# Minibinder design against the site-specific recombinase XerD from Bacteroidales

Target sequence: MATITRSLSSKVNGNGESEIMLRLSVSRDLRLRLKSGIFVDPSRFRDGKFIMPRADRKTLANLQTISDNLVSLESRLVSLCVNTPQNLLSKEFFEDAIMRHNHPELFETTPVSRSFFDTFNEYLTTTQDGTKLSSHYRVLARLLERYEK

Starting binder: SKPPRVKKPIAEGVKLFILRGASIEEIIEELKKYKKIFKKIAKELKEVKASGIKPKEEFDPEVELEEYEEIAEFLEEGDIPQMEWIIEELEKLQ

Predicted structure:
Amino acid sequence: MATITRSLSSKVNGNGESEIMLRLSVSRDLRLRLKSGIFVDPSRFRDGKFIMPRADRKTLANLQTISDNLVSLESRLVSLCVNTPQNLLSKEFFEDAIMRHNHPELFETTPVSRSFFDTFNEYLTTTQDGTKLSSHYRVLARLLERYEK
Amino acid sequence: SKPPRVKKPIAEGVKLFILRGASIEEIIEELKKYKKIFKKIAKELKEVKASGIKPKEEFDPEVELEEYEEIAEFLEEGDIPQMEWIIEELEKLQ
């Protein structure tokens, strides 16, 4: 069962905020410390919990938004652990998932197609290095087009 | 034994498909479809090599006739088993 523990980075950025760190424990052999990309005023986060002010409605609303975003990210990461073969999981995989969660606009210009063929071709075009293996996959891509039509 | 699966194009494509929100059922269905297609392609490549004639515009003209059988073997010993392994792993998660 995948678990997530929150902690706060000791570093403070130029806006006076610190990054929330996530410790994702997928298994005994896969435990990751991940940057959430979510920042909070250090005085408003302690022991994995947000400290909500009573009288400052603007700060309260902001902290609630940050908390909701963090919960959403954590839910997504746990869902990925449950729905992905463990041998495919890596720090890079979860870092990509966090990027997609935090910056969905960077991925909106990508075709929305969920076809494996489109995803496979995207990988080939972004990782080509001009090797003989890459040439073999170019042949496959041309033949696959025949079956997609 | 086989090279690390994580770095093969099939495994990377599956990871991207998962990250884009495809369900386990969708991924299995697509992998089964492409497994059948890859088996058919491997058979075609072996037949081309056996014929001794480099036929169609569909094939990359820079690929030598001798390489067609190598590509077929790569599919049969690499990509197809990797798809079978991933399908089995995904079925365990259901």
């Amino acid at each position: 069962m995948a678990t997530i523990t929150r902690s706060l980075s000791s570093k403070v950025n130029g806006n006076g905020e610190s990054e929330i760190m996530l410790r994702l424990s997928v298994s005994r052999d896969l435990r990751l410390r991940l940057k959430s990309g979510i920042f909070v005023d250090p005085s408003r986060f302690r022991d994995g919990k947000f400290i909500m002010p009573r009288a400052d409605r603007k700060t309260l609303a902001n902290l609630q938004t940050i908390s909701d975003n963090l919960v959403s990210l954590e839910s997504r990461l746990v869902s990925l652990c449950v729905n992905t073969p463990q041998n495919l999981l890596s720090k890079e995989f979860f870092e990509d998932a966090i990027m997609r969660h935090n910056h969905p606009e960077l991925f909106e210009t990508t075709p929305v197609s969920r076809s494996f063929f489109d995803t496979f071709n995207e990988y080939l075009t972004t990782t080509q290095d001009g090797t003989k293996l890459s040439s073999h996959y170019r042949v496959l891509a041309r033949l696959l087009e025949r079956y997609e039509k | 034994s086989k090279p690390p699966r994580v770095k093969k194009p099939i495994a990377e494509g599956v990871k991207l498909f998962i990250l884009r929100g495809a369900s386990i059922e969708e991924i299995i269905e697509e992998l089964k479809k492409y497994k059948k297609i890859f088996k058919k392609i491997a058979k075609e490549l072996k037949e081309v090599k056996a014929s001794g004639i480099k036929p169609k515009e569909e094939f990359d003209p820079e690929v030598e006739l001798e390489e067609y059988e190598e590509i077929a073997e790569f599919l049969e010993e690499g990509d197809i088993p990797q798809m079978e392994w991933i399908i089995e792993e995904l079925e365990k998660l259901q």

All structures and outcomes here come from a structure prediction model, and real binding may differ.

## Helix 1 and the target surface around F93 and F116

Round 1 mutates the binder's L to E at position 19, E to D at 58 and E to Q at 67. L19 rests against target F93, D96, A97 and R100, E58 pairs with target R146, and E67 grazes target H136. Predicted binding is greatly reduced. D58 keeps its salt bridge and E19 forms one with R100, probably poor compensation for the leucine's lost packing.

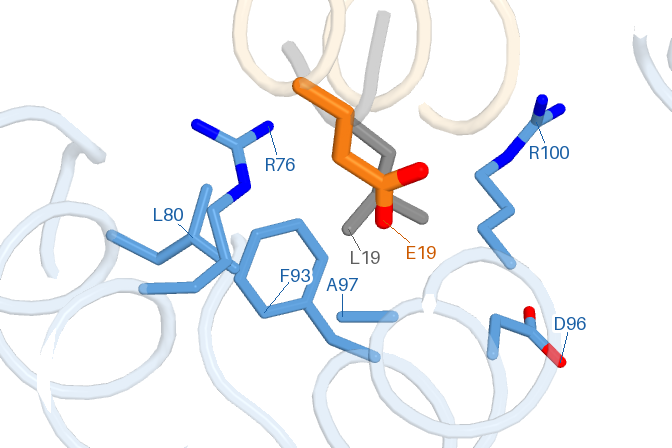
L to E at position 19 near target F93, D96, A97 and R100, with the old side chain gray, the new one orange and the target's residues blue. In every panel, a dashed line is a polar contact in that particular model; the text follows the consensus of the predictions, so the two can differ.

Round 2 changes F to Y at position 17, I to F at 18 and K to R at 56. F17 touches target S115 and F116, I18 touches target T84 and F93, and K56 has no lasting partner. The calculation strongly disfavors this set. Y17 adds a hydrogen bond and F18 keeps the same neighbors, but R56 sits near target R146. Charge repulsion or the bulk of F18 may be responsible.

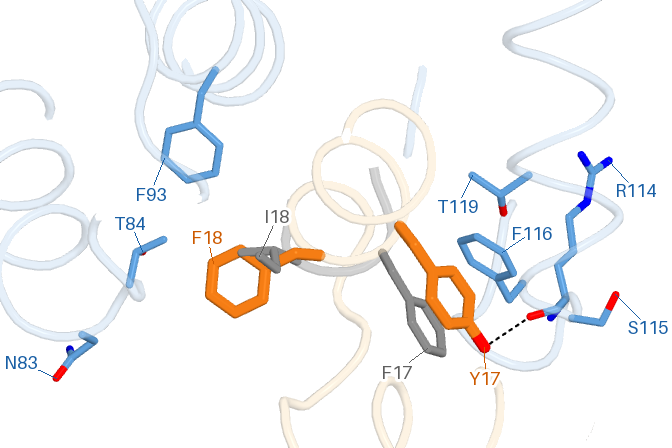
F to Y at position 17 and I to F at 18, with target T84, F93, R114 and F116.

Round 3 tries I to Y at position 10, E to V at 12 and E to F at 30, which contact target F120, Y123 and F116 respectively. The variant ranks lower. Y10 shifts to F116, V12 shifts to T119 and F30 adds S113. Giving up two aromatic partners may outweigh the new contacts.

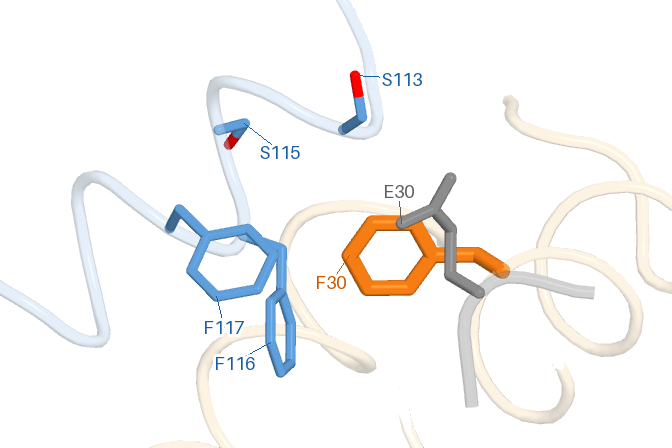
E to F at position 30, beside target S113 and F116.

Round 4 swaps K to H at position 15, I to V at 37 and F to L at 59. The old residues meet target L88 and F93, Y147, and L143, in that order. The result underperforms in silico. H15 and V37 keep their partners, while L59 trades L143 for a backbone hydrogen bond to R142, possibly leaving hydrophobic surface uncovered.

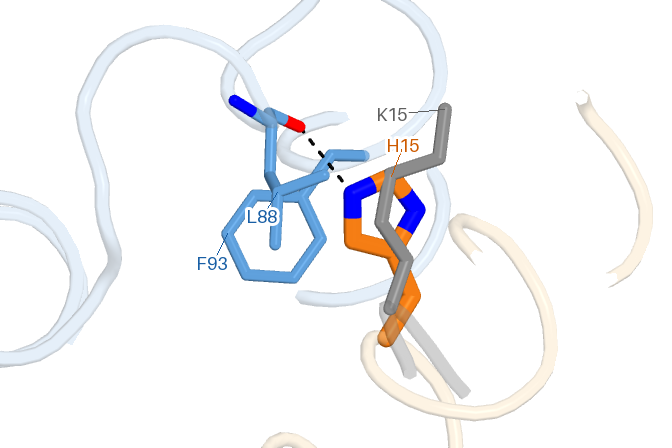
K to H at position 15, beside target L88 and F93.

Round 5 introduces G to I at position 13, F to Y at 17 and I to L at 86. G13 only skims target F116 and T119, F17 lies against S115 and F116, and I86 makes no stable contact. Predicted binding is improved, making this the best design so far. I13 fills space against F116 and T119, Y17 hydrogen-bonds to the V112 backbone, and L86 reaches L88. The added nonpolar packing is a plausible cause, and Y17 alone seems unlikely to explain round 2.

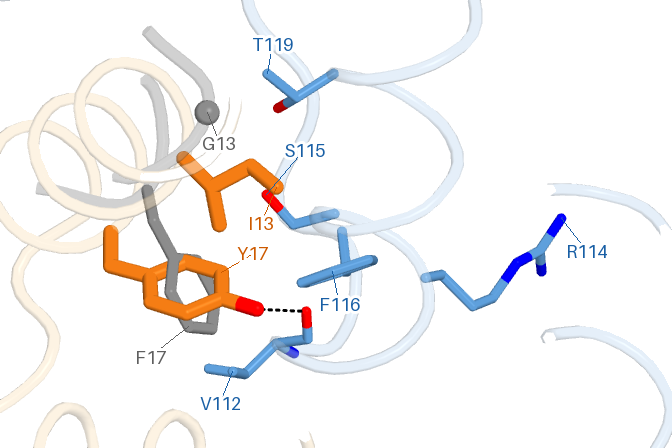
G to I at position 13 and F to Y at 17, with target V112, F116 and T119.

## Helix 2, the following loop and the target's L143 face

Round 6 makes P to M at position 4, R to Y at 5 and I to W at 41. The backbone at 4 and 5 hydrogen-bonds to target Y123, and I41 nestles among L140, L143, L144 and Y147. The ranking hardly moves, so the round 5 design stays. W41 adds F117, while both hydrogen bonds disappear. Gains and losses may cancel.

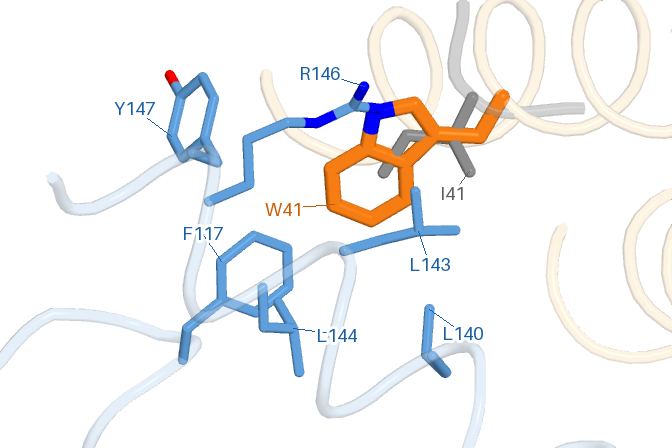
I to W at position 41, among target F117, L140, L143, L144 and Y147.

Round 7 changes Y to E at position 34, E to R at 44 and L to N at 86. Y34 touches target F116, L144 and E148, E44 bonds with R146 and Y147, and L86 touches L88. Predicted binding is essentially unchanged, and the mutations are dropped. E34 sits near the like-charged E148, and R44 and N86 make only faint contact. New contacts elsewhere, including binder D60 with target R142, may compensate.

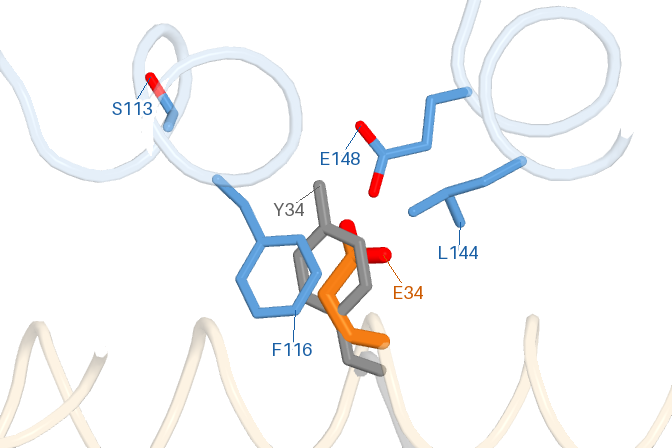
Y to E at position 34, near target F116, L144 and E148.

Round 8 mutates A to N at position 11, E to Y at 58 and D to S at 79. A11 brushes target L88, E58 forms a salt bridge with R146, and D79 brushes Y137 and L140. This variant outperforms in silico and becomes the best design so far, retaining the round 5 mutations. N11 settles against L88, and S79 is only lightly engaged. Y58 covers V139 and L143 while binder E57 takes over R146, so the loop probably gains packing without sacrificing a charge pair.

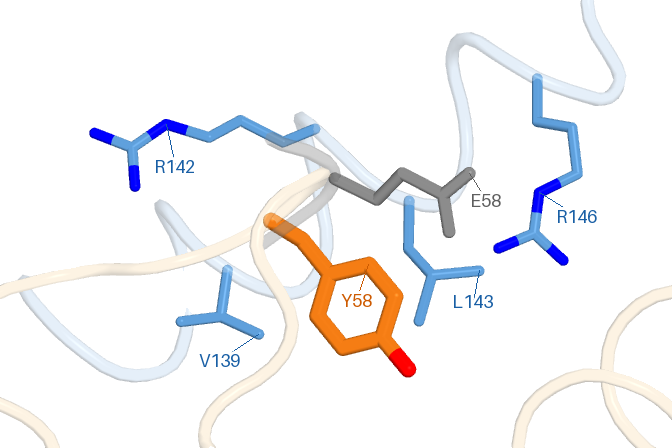
E to Y at position 58 near target V139, L143 and R146, with the old binder overlaid on the new pose.

## The target's R114 loop and flanking helices

Round 9 tests R to Q at position 20, S to D at 23 and M to L at 83. R20 pairs with target E108 but lies against the positive R114, and the other two have no steady partners. The calculation shows no clear preference, leaving round 8 in place. Q20 sheds both attraction and repulsion, perhaps an even trade. D23 stays unengaged and L83 reaches F116.

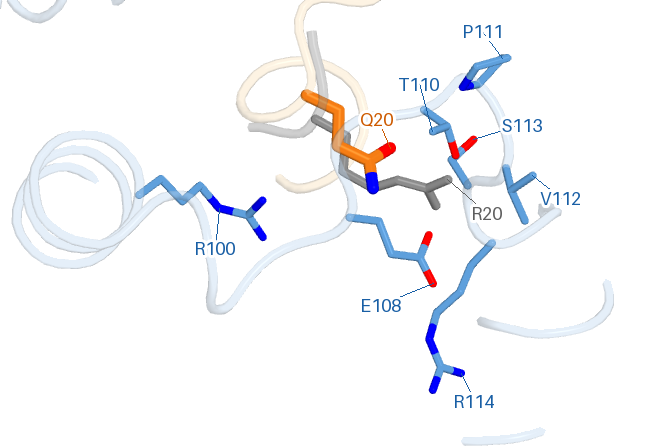
R to Q at position 20, near target R100, E108 and R114.

Round 10 brings Y to N at position 58, E to A at 62 and L to I at 90. Y58 covers target V139 and L143, E62 pairs with R138, and L90 touches P85. The design is inferior by the score. I90 keeps P85, but N58 moves to R146 and A62 loses its salt bridge. Either change could account for the drop.

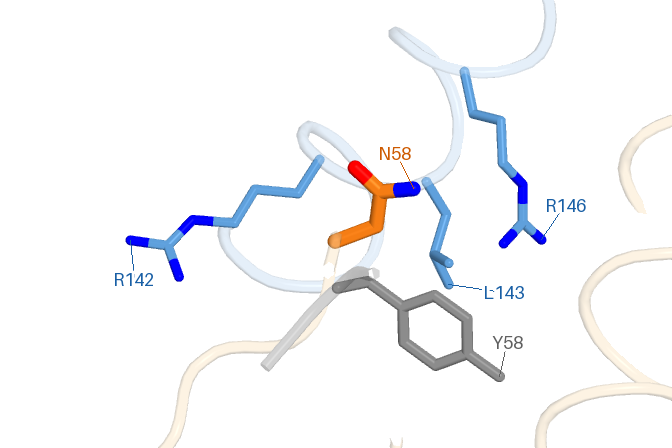
Y to N at position 58 near target L143 and R146, with the old binder overlaid on the new pose.

Round 11 exchanges K to M at position 15, E to D at 26 and E to Y at 67. K15 lies along target L88 and F93, E26 is unengaged, and E67 hydrogen-bonds to H136. It ranks below the best design so far. M15 keeps both neighbors, D26 has none, and Y67 leans on K132 and H136 without the hydrogen bond. That loss, or binder Y58 leaving V139, may contribute.

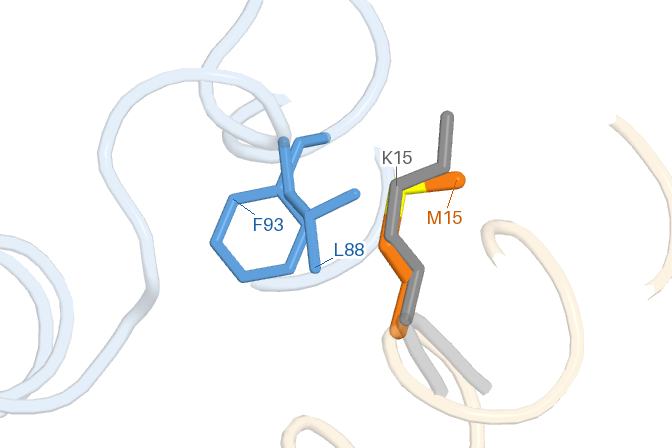
K to M at position 15, beside target L88 and F93.

## The target patch from P85 to R100 and the H136 helix

Round 12 changes V to K at position 14, L to E at 19 and E to I at 89. V14 touches target L88, L19 sits in the patch around F93, and E89 touches P85. The variant underperforms severely in silico. Its placement is too uncertain for contacts to be read, though putting charges at two hydrophobic contacts is a likely cause.

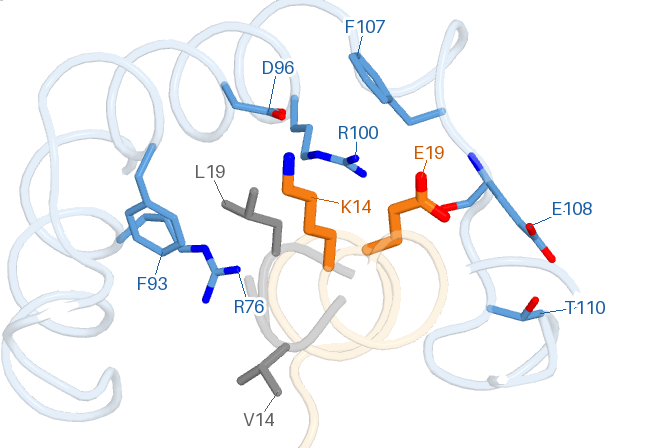
L to E at position 19 and V to K at 14, overlaid on the earlier design's pose with target F93, D96 and R100.

Round 13 tries L to F at position 16, L to H at 19 and E to I at 70. L16 skims target R100 and T119, L19 occupies the F93 patch, and E70 touches H136. Predicted binding is about the same, and nothing is carried forward. F16 meets S115, I70 keeps H136, and H19 preserves the leucine's contacts. Position 19 apparently accepts a ring that maintains the packing.

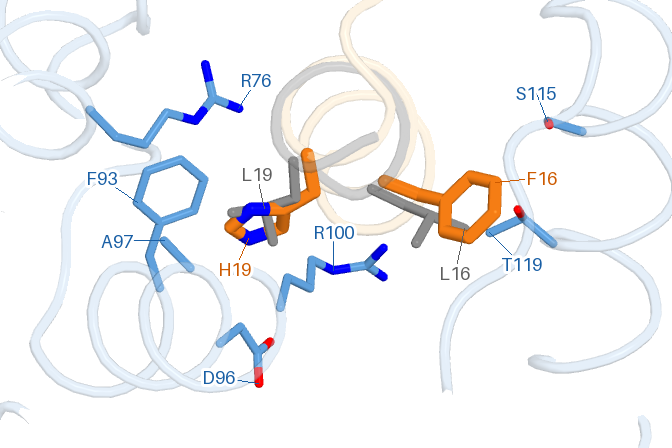
L to H at position 19 and L to F at 16, with target F93, A97, R100 and S115.

Round 14 makes F to S at position 38, V to Q at 63 and I to L at 71. F38 contacts target F116, F120 and L144, V63 contacts S135 and V139, and I71 contacts H136 and V139. The calculation disfavors the combination. L71 keeps its partners, but S38 loses contact and Q63 hardly reaches V139, so reduced hydrophobic burial is the likely reason.

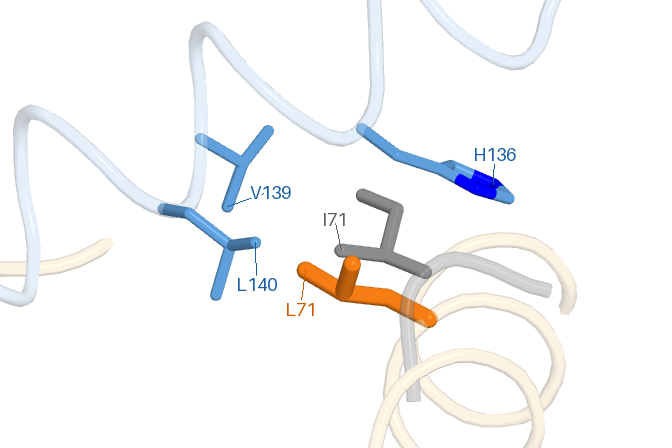
I to L at position 71, beside target H136, V139 and L140.

## The target surfaces at L88 and V139

Round 15 mutates K to E at position 15, E to L at 44 and Y to Q at 58. K15 touches target L88 and F93, E44 pairs with R146, and Y58 covers V139 and L143. Predicted binding is reduced. E15 retains its neighbors, L44 disengages and Q58 makes only glancing contact. Binder E57 also leaves R146, so both charge pairing and packing probably suffer.

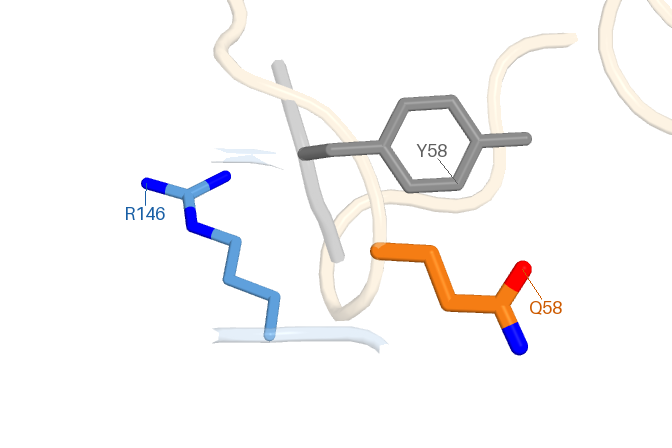
Y to Q at position 58 near target R146, with the old binder overlaid on the new pose.

Round 16 swaps N to L at position 11, L to N at 86 and L to M at 90. N11 touches target L88, L86 touches P85 and L88, and L90 touches P85. The variant ranks about level and is not kept. L11 and M90 hold the same partners while N86 lets go. As in round 7, the leucine at 86 looks dispensable.

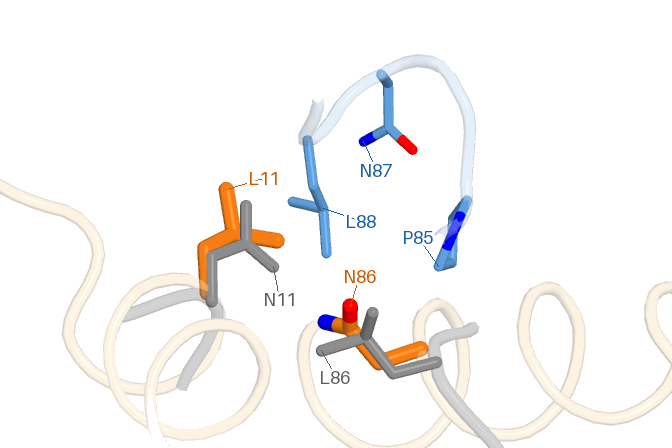
N to L at position 11 and L to N at 86, with target P85, N87 and L88.

Round 17 changes P to A at position 9, V to L at 14 and Y to Q at 58. P9 rests on target F120 and Y123, V14 on L88, and Y58 on V139 and L143. The design is far inferior by the score. A9 loses F120, L14 still meets L88, and Q58 again makes only slight contact. Lost packing at two sites may combine with crowding at 14.

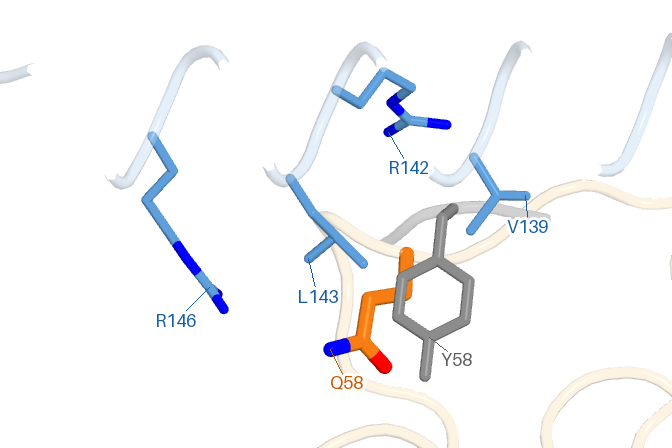
Y to Q at position 58, with target V139, R142, L143 and R146.

## The complex as a whole

The best design overall comes from round 8. It carries N11, I13, Y17, Y58, S79 and L86, and outranks the start with a confidently predicted interface.

Final binder: SKPPRVKKPINEIVKLYILRGASIEEIIEELKKYKKIFKKIAKELKEVKASGIKPKEYFDPEVELEEYEEIAEFLEEGSIPQMEWLIEELEKLQ

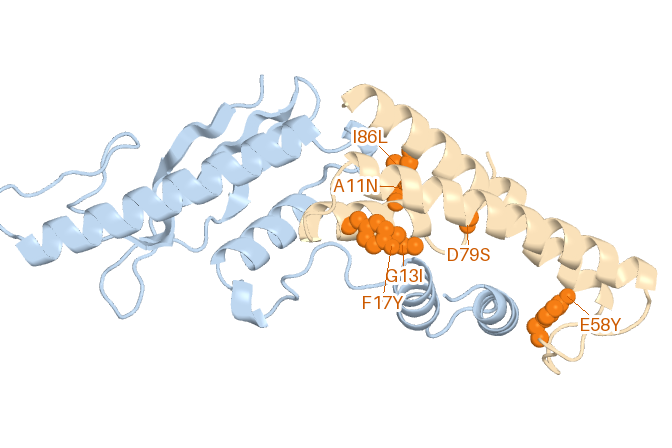
The final complex, with the target pale blue, the binder pale orange and the side chains that differ from the start as orange spheres.

## What the target wants from a binder

Every round combines mutations, so single-position preferences are inferences. The predictions favor nonpolar coverage of target F116, F120 and L144 by binder P9, I10, I13 and F38, with a large hydrophobic residue at 41 beside L143 and Y147. They also favor tyrosine at 58 over target V139 and L143, and acidic residues at 44, 57, 60 and 62 facing target R138, R142 and R146, although E44 appears replaceable.

Around target L88 and F93, the calculation prefers valine at 14 and leucine or histidine at 19. Every variant replacing binder K15 ranks lower, though its contacts do not show why. Positions 11, 20, 34 and 86 appear more forgiving. The substitutions to avoid, by these predictions, are glutamate at 19, lysine or leucine at 14, serine at 38, and asparagine or glutamine at 58.